# Pairing a minibinder with a strand of a DUF4183 protein

A phenylalanine lay near one end of an accessible β-strand in the target, a DUF4183 domain-containing protein from Bacillales. The starting minibinder, 65 residues long, paired its third strand with that target strand and laid its helix against the aromatic ring.

Target sequence: MAGVKTLINTTTATLQITLYARAGSNPVNQGPALNVTLLPNQTLTVQYGSDANPFLNGIAVFTIANNDLYSKVQFVLARGSELDNVLNNNNVLVISKVLTDYLITGVVSPFFPS

Starting binder: MLKLKDVEFKIRIEFEDGSIIDIEVRDGQLFIEAKGKKLSEELQNLKRRLAIEITEEIEEVAKKQ

Backbone model:
């Protein structure tokens, strides 16, 4: 496992997170998926991809809150896009809830692995 | 041969109970979001499969040869 990311769930919901590794140099080519469960307010450091392929191409969020289902997936289609920068230029991904939406914010922190 | 420069589109599916599925391509990313009280894990898995298939179709059109 070559890529490292710290995931922080700041919400009160249990999150099912999927990290999609990149396959090769073209961001539309997806590699293997890593599935992670984040409990409310849990911080977890995970490894994904490979030594040769340490980048993310996508992220999915699934949760159930008050009998409502929420599911979101975002995939990188272009290198250098905003999502590419969020997923690959930050060592921490923070998941928060605003109204009915779950948002993913990238953070660079010296307190977690790179 | 035609070369793809950019793709932007949005599809919204809304159900009578207020459940929605939004599919959007813009700004170099694919976004799929599903919200609702009655969406099943099978529908969420279908959403994931659709995301992969849409990405593959965009890649085929964008063929880099």

All structures and outcomes described here were computed from predictions of the interface, and none was measured. Each design was made from the best one so far, called the reference, and compared with it.

## The paired strands and their flanks

The first design combined I32L and K35D. Binder Ile32 had shared a backbone hydrogen bond with target Val73 and packed against it, while Lys35 had touched target Tyr70, hydrogen-bonded to Thr100 and formed a salt bridge with Asp101. The design ranked lower than the start, and its placement on the target was uncertain. An aspartate facing target Asp101 may have been repelled, though the leucine could also have contributed.

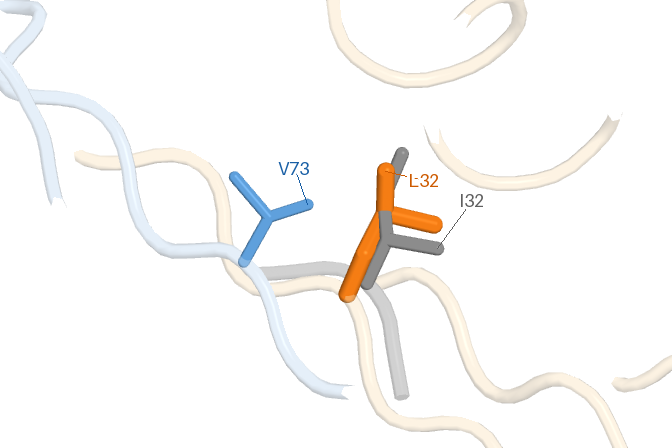
I32L near target Val73, with the variant laid onto the earlier pose (old side chain gray, new one orange, target residues blue). The close-ups each come from a single predicted structure, whose polar contacts are dashed; the discussion ignores those that don't recur across predictions.

F31V replaced a binder ring that had rested on target Lys72 and Gln74. The result was a better predicted binder and became the reference. Valine kept both contacts, while binder Gln29 gained a hydrogen bond to target Gln74 and binder Glu33 reached target Lys72. Branching at the β-carbon suits a strand, and the smaller side chain probably left its neighbors more room.

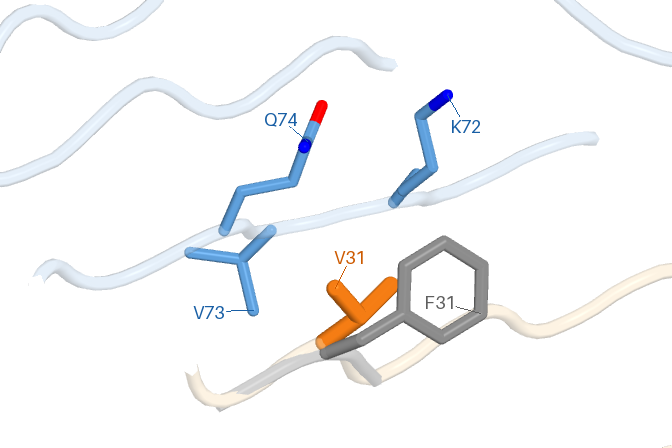
F31V beside target Lys72, Val73 and Gln74.

G36Q and T55I came together. Binder Gly36 had made a backbone hydrogen bond with target Leu69, and Thr55, on the helix, had touched target Val28. This design ranked far higher, and both edits were carried forward. Gln36 kept the backbone bond and also packed against Leu69, while Ile55 spanned target Val28 and Phe75. Replacing a flexible glycine may have steadied the strand, and isoleucine suited the nonpolar patch, but this comparison could not divide the credit.

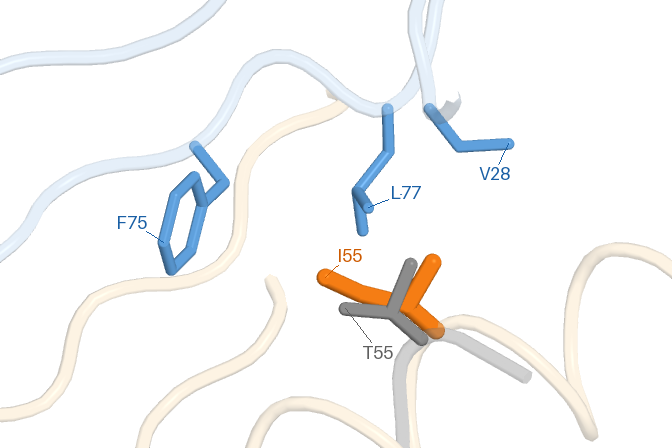
T55I with target Val28, Phe75 and Leu77.

E33D and A34G altered the middle of the binder strand. Glu33 had hydrogen-bonded to target Tyr70 and lain against it and Lys72, close to the like charge of Asp101; Ala34 had paired with the backbone of target Ser71. The ranking hardly moved, so the reference stayed. Asp33 gave up Tyr70 for a salt bridge with Lys72, and Gly34 had no lasting contact. Other contacts shifted too, and gains plausibly offset losses.

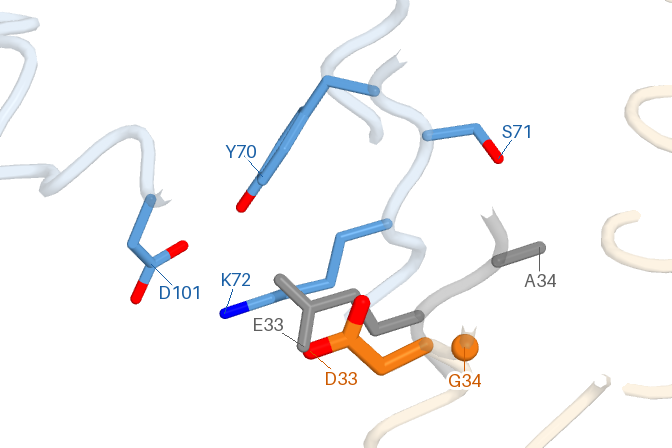
E33D and A34G opposite target Tyr70, Ser71, Lys72 and Asp101.

I32Y and A34H put rings at two binder positions whose backbones had paired with target Val73 and Ser71. A far poorer predicted binder resulted, with no reliable placement on the target. Alternate side chains on a strand point the same way, so the two rings may have crowded a face that had housed isoleucine and alanine.

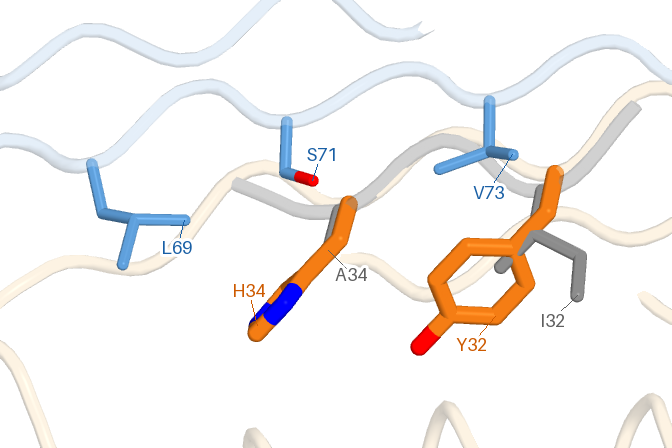
I32Y and A34H with target Leu69, Ser71 and Val73.

## Charges at the ends of the strand

K37E reversed the charge of a binder loop residue that had formed a salt bridge with target Asp68. The design ranked lower. Glu37 only grazed target Leu69, and binder Ile55 lost contact with target Val28. The likely cause was the exchange of an attractive pair for two neighboring acids.

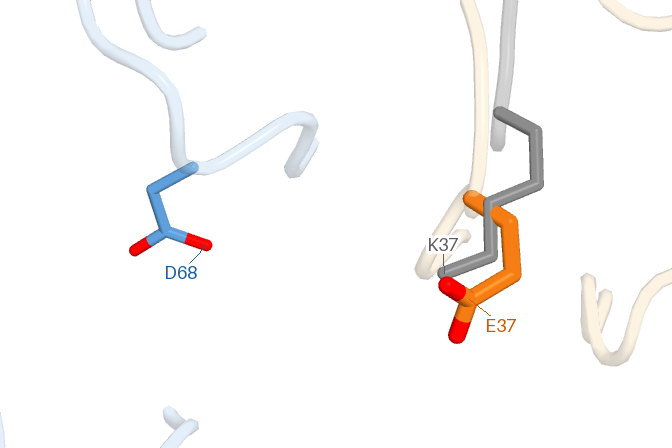
K37E near target Asp68.

In the design with Q29R and A62K, the binder's former Gln29 had hydrogen-bonded to target Gln74 and leaned on Leu83, whereas Ala62 had made no consistent contact. This pair ranked higher and became the reference. Arg29 preserved both contacts and added a salt bridge with target Glu82, and Lys62 hydrogen-bonded to the backbone of target Leu77. Either long, basic side chain may have helped, even though binder Lys35 lost its salt bridge with target Asp101.

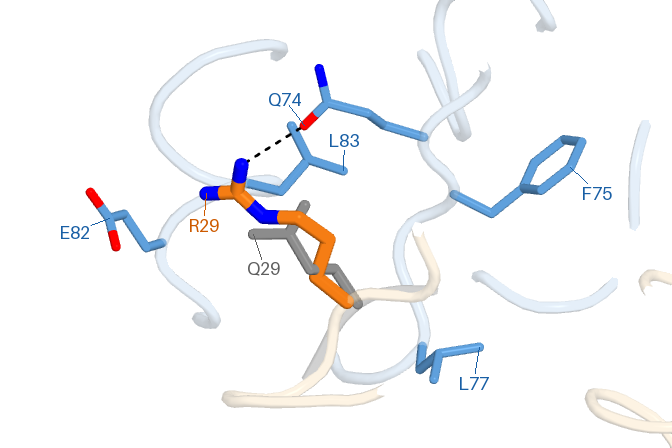
Q29R among target Gln74, Phe75, Leu77, Glu82 and Leu83.

## The scaffold behind the interface

L43I and K64N changed two binder helix residues that had not engaged the target. The design ranked about level with the reference and was not kept. Neither new side chain found a partner on the target, consistent with positions outside the interface.

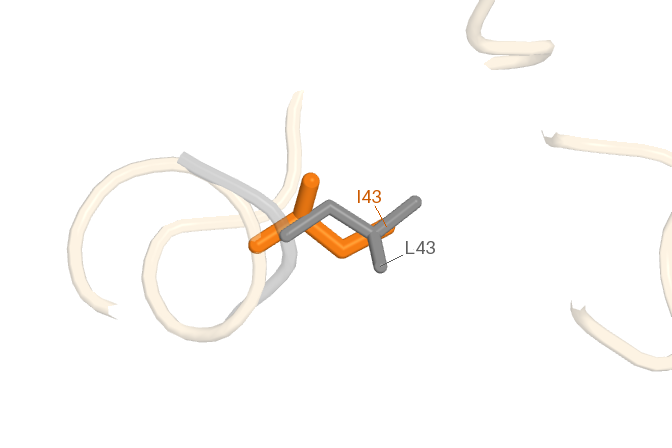
L43I, with no target residue near enough to draw.

M1H replaced the binder's first residue, which also lacked a lasting target contact. It gave a poorer predicted binder. His1 made no such contact either, and the only gain was binder Ile58 meeting target Leu77. The contacts did not explain the decline.

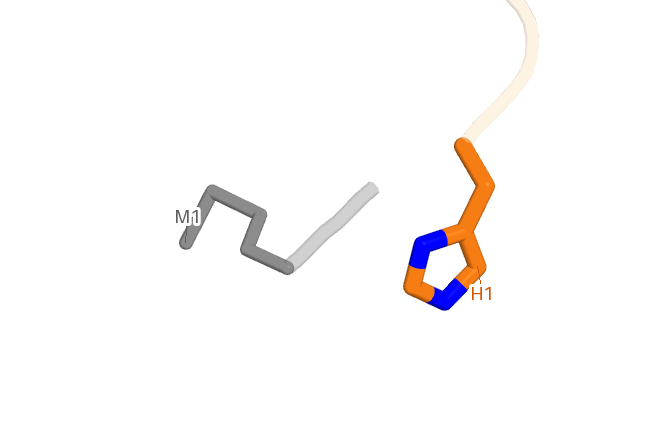
M1H, with the old binder laid onto the new pose and no target residue in range.

I11M and R26A fell in the binder's first and second strands, at positions without a regular target partner. The ranking was essentially unchanged, and the reference stood. Met11 and Ala26 likewise stayed off the target, and the modelled fold apparently tolerated them.

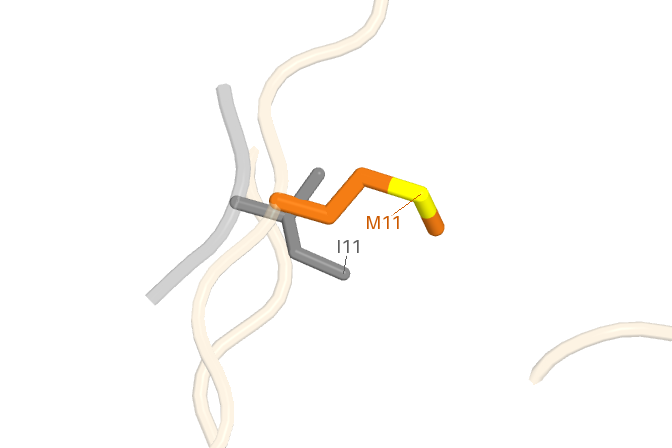
I11M, with no target residue close enough to show.

## The turn and the surface around target Phe75

D27H was paired with A34G. Binder Asp27, in the turn before the pairing strand, had brushed target Ser81, and Ala34 had bonded to the backbone of target Ser71. The design ranked lower. Both interactions survived, and binder Lys35 regained its salt bridge with target Asp101, so the contacts offered no clear cause. Glycine may have loosened the strand, but it had caused no net loss alongside E33D.

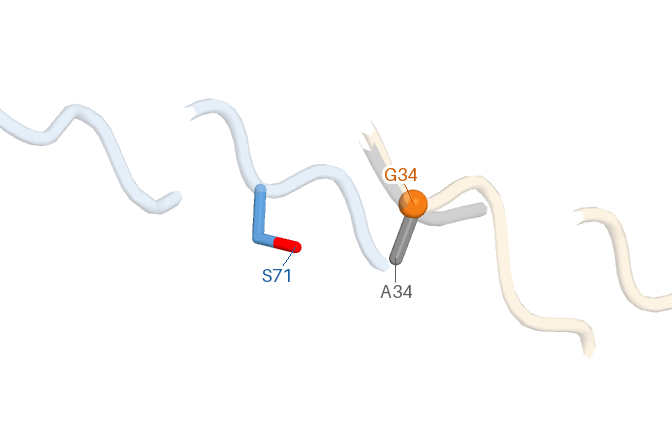
A34G across from target Ser71.

R29L and K47S removed two positive charges from the binder. Arg29 had engaged target Gln74, Glu82 and Leu83, and Lys47 had hydrogen-bonded from the helix to target Ser71. This design fell far below the reference. Leu29 retained only the packing against Leu83, Ser47 scarcely reached target Ser71 and Val73, and several contacts elsewhere disappeared. Losing polar links at two separate sites probably mattered, in unknown proportions.

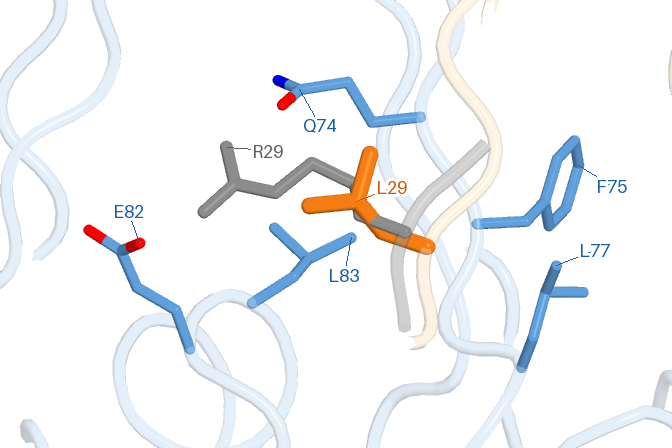
R29L among target Gln74, Phe75, Leu77, Glu82 and Leu83.

G28V and A51F enlarged two small binder residues. Gly28 had formed backbone hydrogen bonds with target Leu77 and Ala78, and Ala51 had lightly touched target Phe75. The design ranked far lower, and no dependable arrangement of the complex emerged. Turns often need backbone angles that glycine adopts easily and valine does not, and a ring at position 51 may have collided with Phe75. Either could have disrupted the fit.

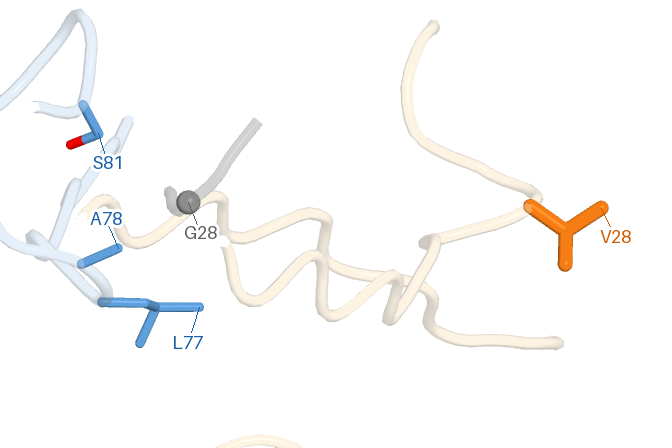
G28V near target Leu77, Ala78 and Ser81, with the variant laid onto the earlier pose.

L30A came with A34Q. Binder Leu30 had packed against target Phe75 and Leu77 while pairing with the Phe75 backbone, and Ala34 had paired with target Ser71. Together the edits made a poorer predicted binder. Both backbone bonds persisted, but Ala30 no longer packed against the ring, and binder Val25 and Lys62 lost their contacts with target Leu77. Thinner cover over this nonpolar patch was a plausible cause, although the glutamine could not be excluded.

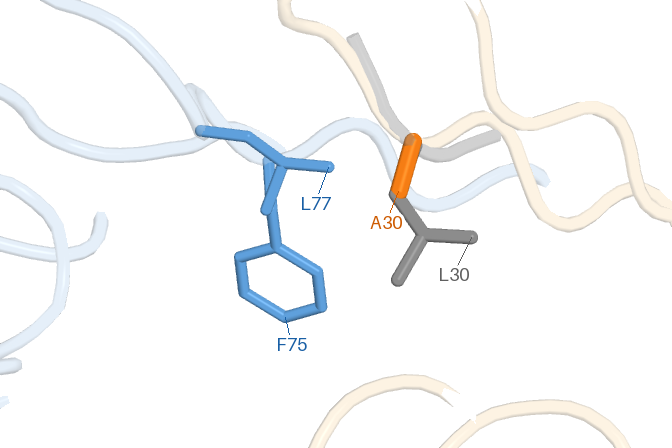
L30A beside target Phe75 and Leu77.

## Target Leu69 and the binder helix

Q36A shortened a binder residue whose only steady contact in the reference was its backbone bond with target Leu69. This single edit ranked far lower. Ala36 kept the bond and even packed against Leu69, but neighboring binder Lys37 lost both its packing and its salt bridge with target Asp68. Glutamine, which favors strands more than alanine or glycine does, may have held this end in shape and so positioned the lysine.

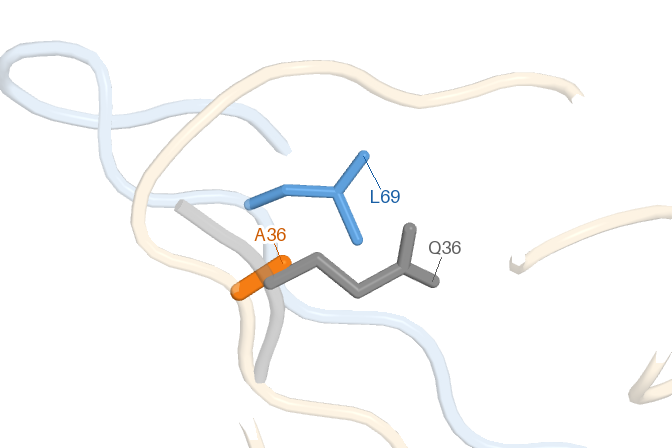
Q36A next to target Leu69.

L39E and I55T made two binder positions more polar. Leu39 had rested on target Leu69, and Ile55 on target Val28 and Phe75. The design ranked much like the reference, which was retained. Glu39 still lay against Leu69, and Thr55 kept target Val28 while trading Phe75 for Leu77. Unless the two edits offset each other, this suggested that the earlier gain from G36Q and T55I owed more to the glutamine.

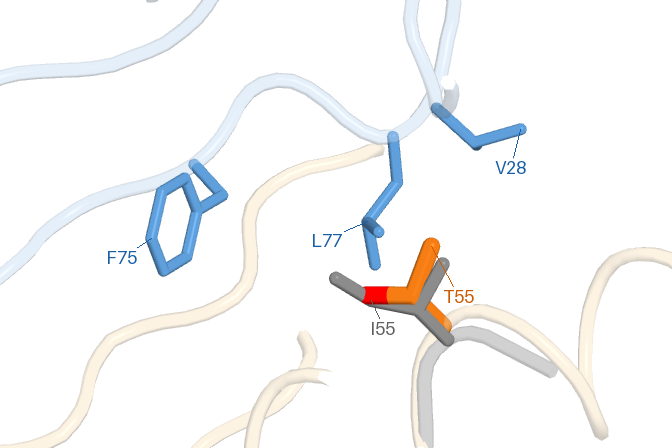
I55T with target Val28, Phe75 and Leu77.

## Side chains along the paired strands

E33V and E59K replaced two binder acids. Glu33 had hydrogen-bonded to target Tyr70 and touched Lys72, and Glu59 had lain against target Val28. The outcome was a poorer predicted binder. Val33 kept the packing but could not make the hydrogen bond, while Lys59 still met Val28. Binder Lys35 recovered its salt bridge with target Asp101, yet the missing bond or the charge reversal on the helix perhaps cost more.

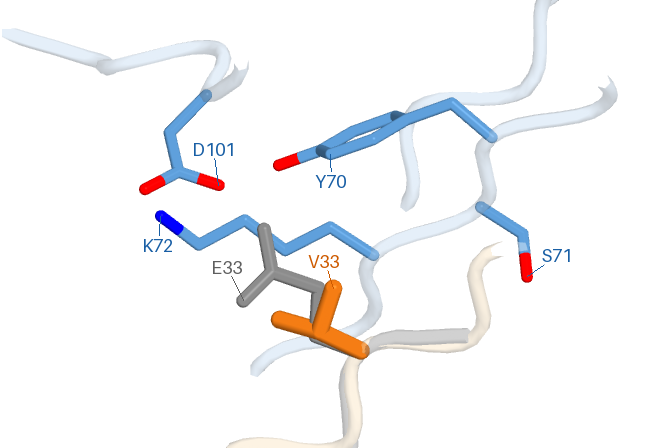
E33V opposite target Tyr70, Ser71, Lys72 and Asp101.

E33S and A34G again changed the binder glutamate that had met target Tyr70 and Lys72, along with the alanine paired with target Ser71. This design ranked below the reference. Gly34 held the backbone bond, but Ser33 touched only Lys72. Aspartate had also lost Tyr70 beside the same glycine, in an earlier reference, so its salt bridge with Lys72 may have supplied compensation that serine lacked.

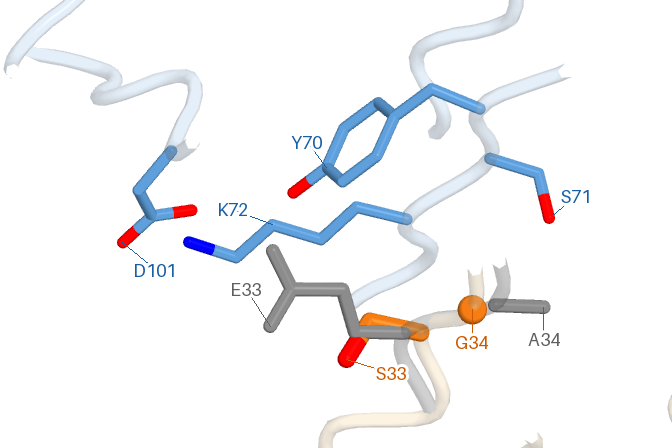
E33S and A34G with target Tyr70, Ser71, Lys72 and Asp101.

R29D and I32L replaced the binder arginine that had engaged target Gln74, Glu82 and Leu83, and the isoleucine seated on target Val73. The design ranked lower. Asp29 stayed against Leu83 and hydrogen-bonded to its backbone and to target Ser81, but lost Gln74 and Glu82. Leu32 kept the backbone bond without the packing. An acid near Glu82 and a looser fit on Val73 were both plausible causes.

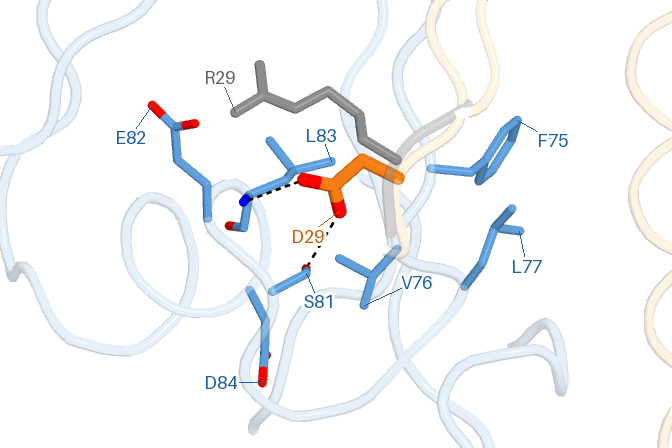
R29D with target Phe75, Leu77, Ser81, Glu82, Leu83 and Asp84.

## The interface as a whole

The best design was the one that added Q29R and A62K to F31V, G36Q and T55I. It ranked far higher than the start, and its interface was predicted with confidence.

Final binder: MLKLKDVEFKIRIEFEDGSIIDIEVRDGRLVIEAKQKKLSEELQNLKRRLAIEIIEEIEEVKKKQ

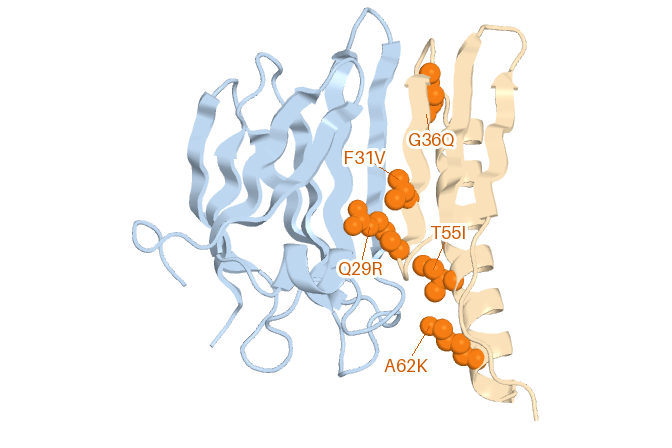
The final complex, with the target pale blue, the binder pale orange and side chains that differ from the start as orange spheres.

The predictions favored a binder strand paired through positions 28, 30, 32, 34 and 36 with the target backbone from Ala78 to Leu69. Along it they preferred valine to phenylalanine at 31 and glutamine to alanine at 36, followed by lysine rather than glutamate at 37, facing target Asp68. Each of these preferences was isolated by a single edit.

Paired edits pointed, less certainly, to binder glycine at 28, leucine at 30 against target Phe75 and Leu77, isoleucine at 32 against target Val73, and alanines at 34 and 51. Around these, the favored design used long polar side chains: Arg29 for target Gln74 and Glu82, Glu33 for target Tyr70, Lys47 for target Ser71, and Lys62 for the backbone of target Leu77. Binder positions 39 and 55 appeared more tolerant.

The predictions disfavored designs with acids at binder positions 29, 35 or 37, near the target's own acids, with added bulk at 28, 32, 34 or 51, or with side chains cut short at 30, 36 or 47.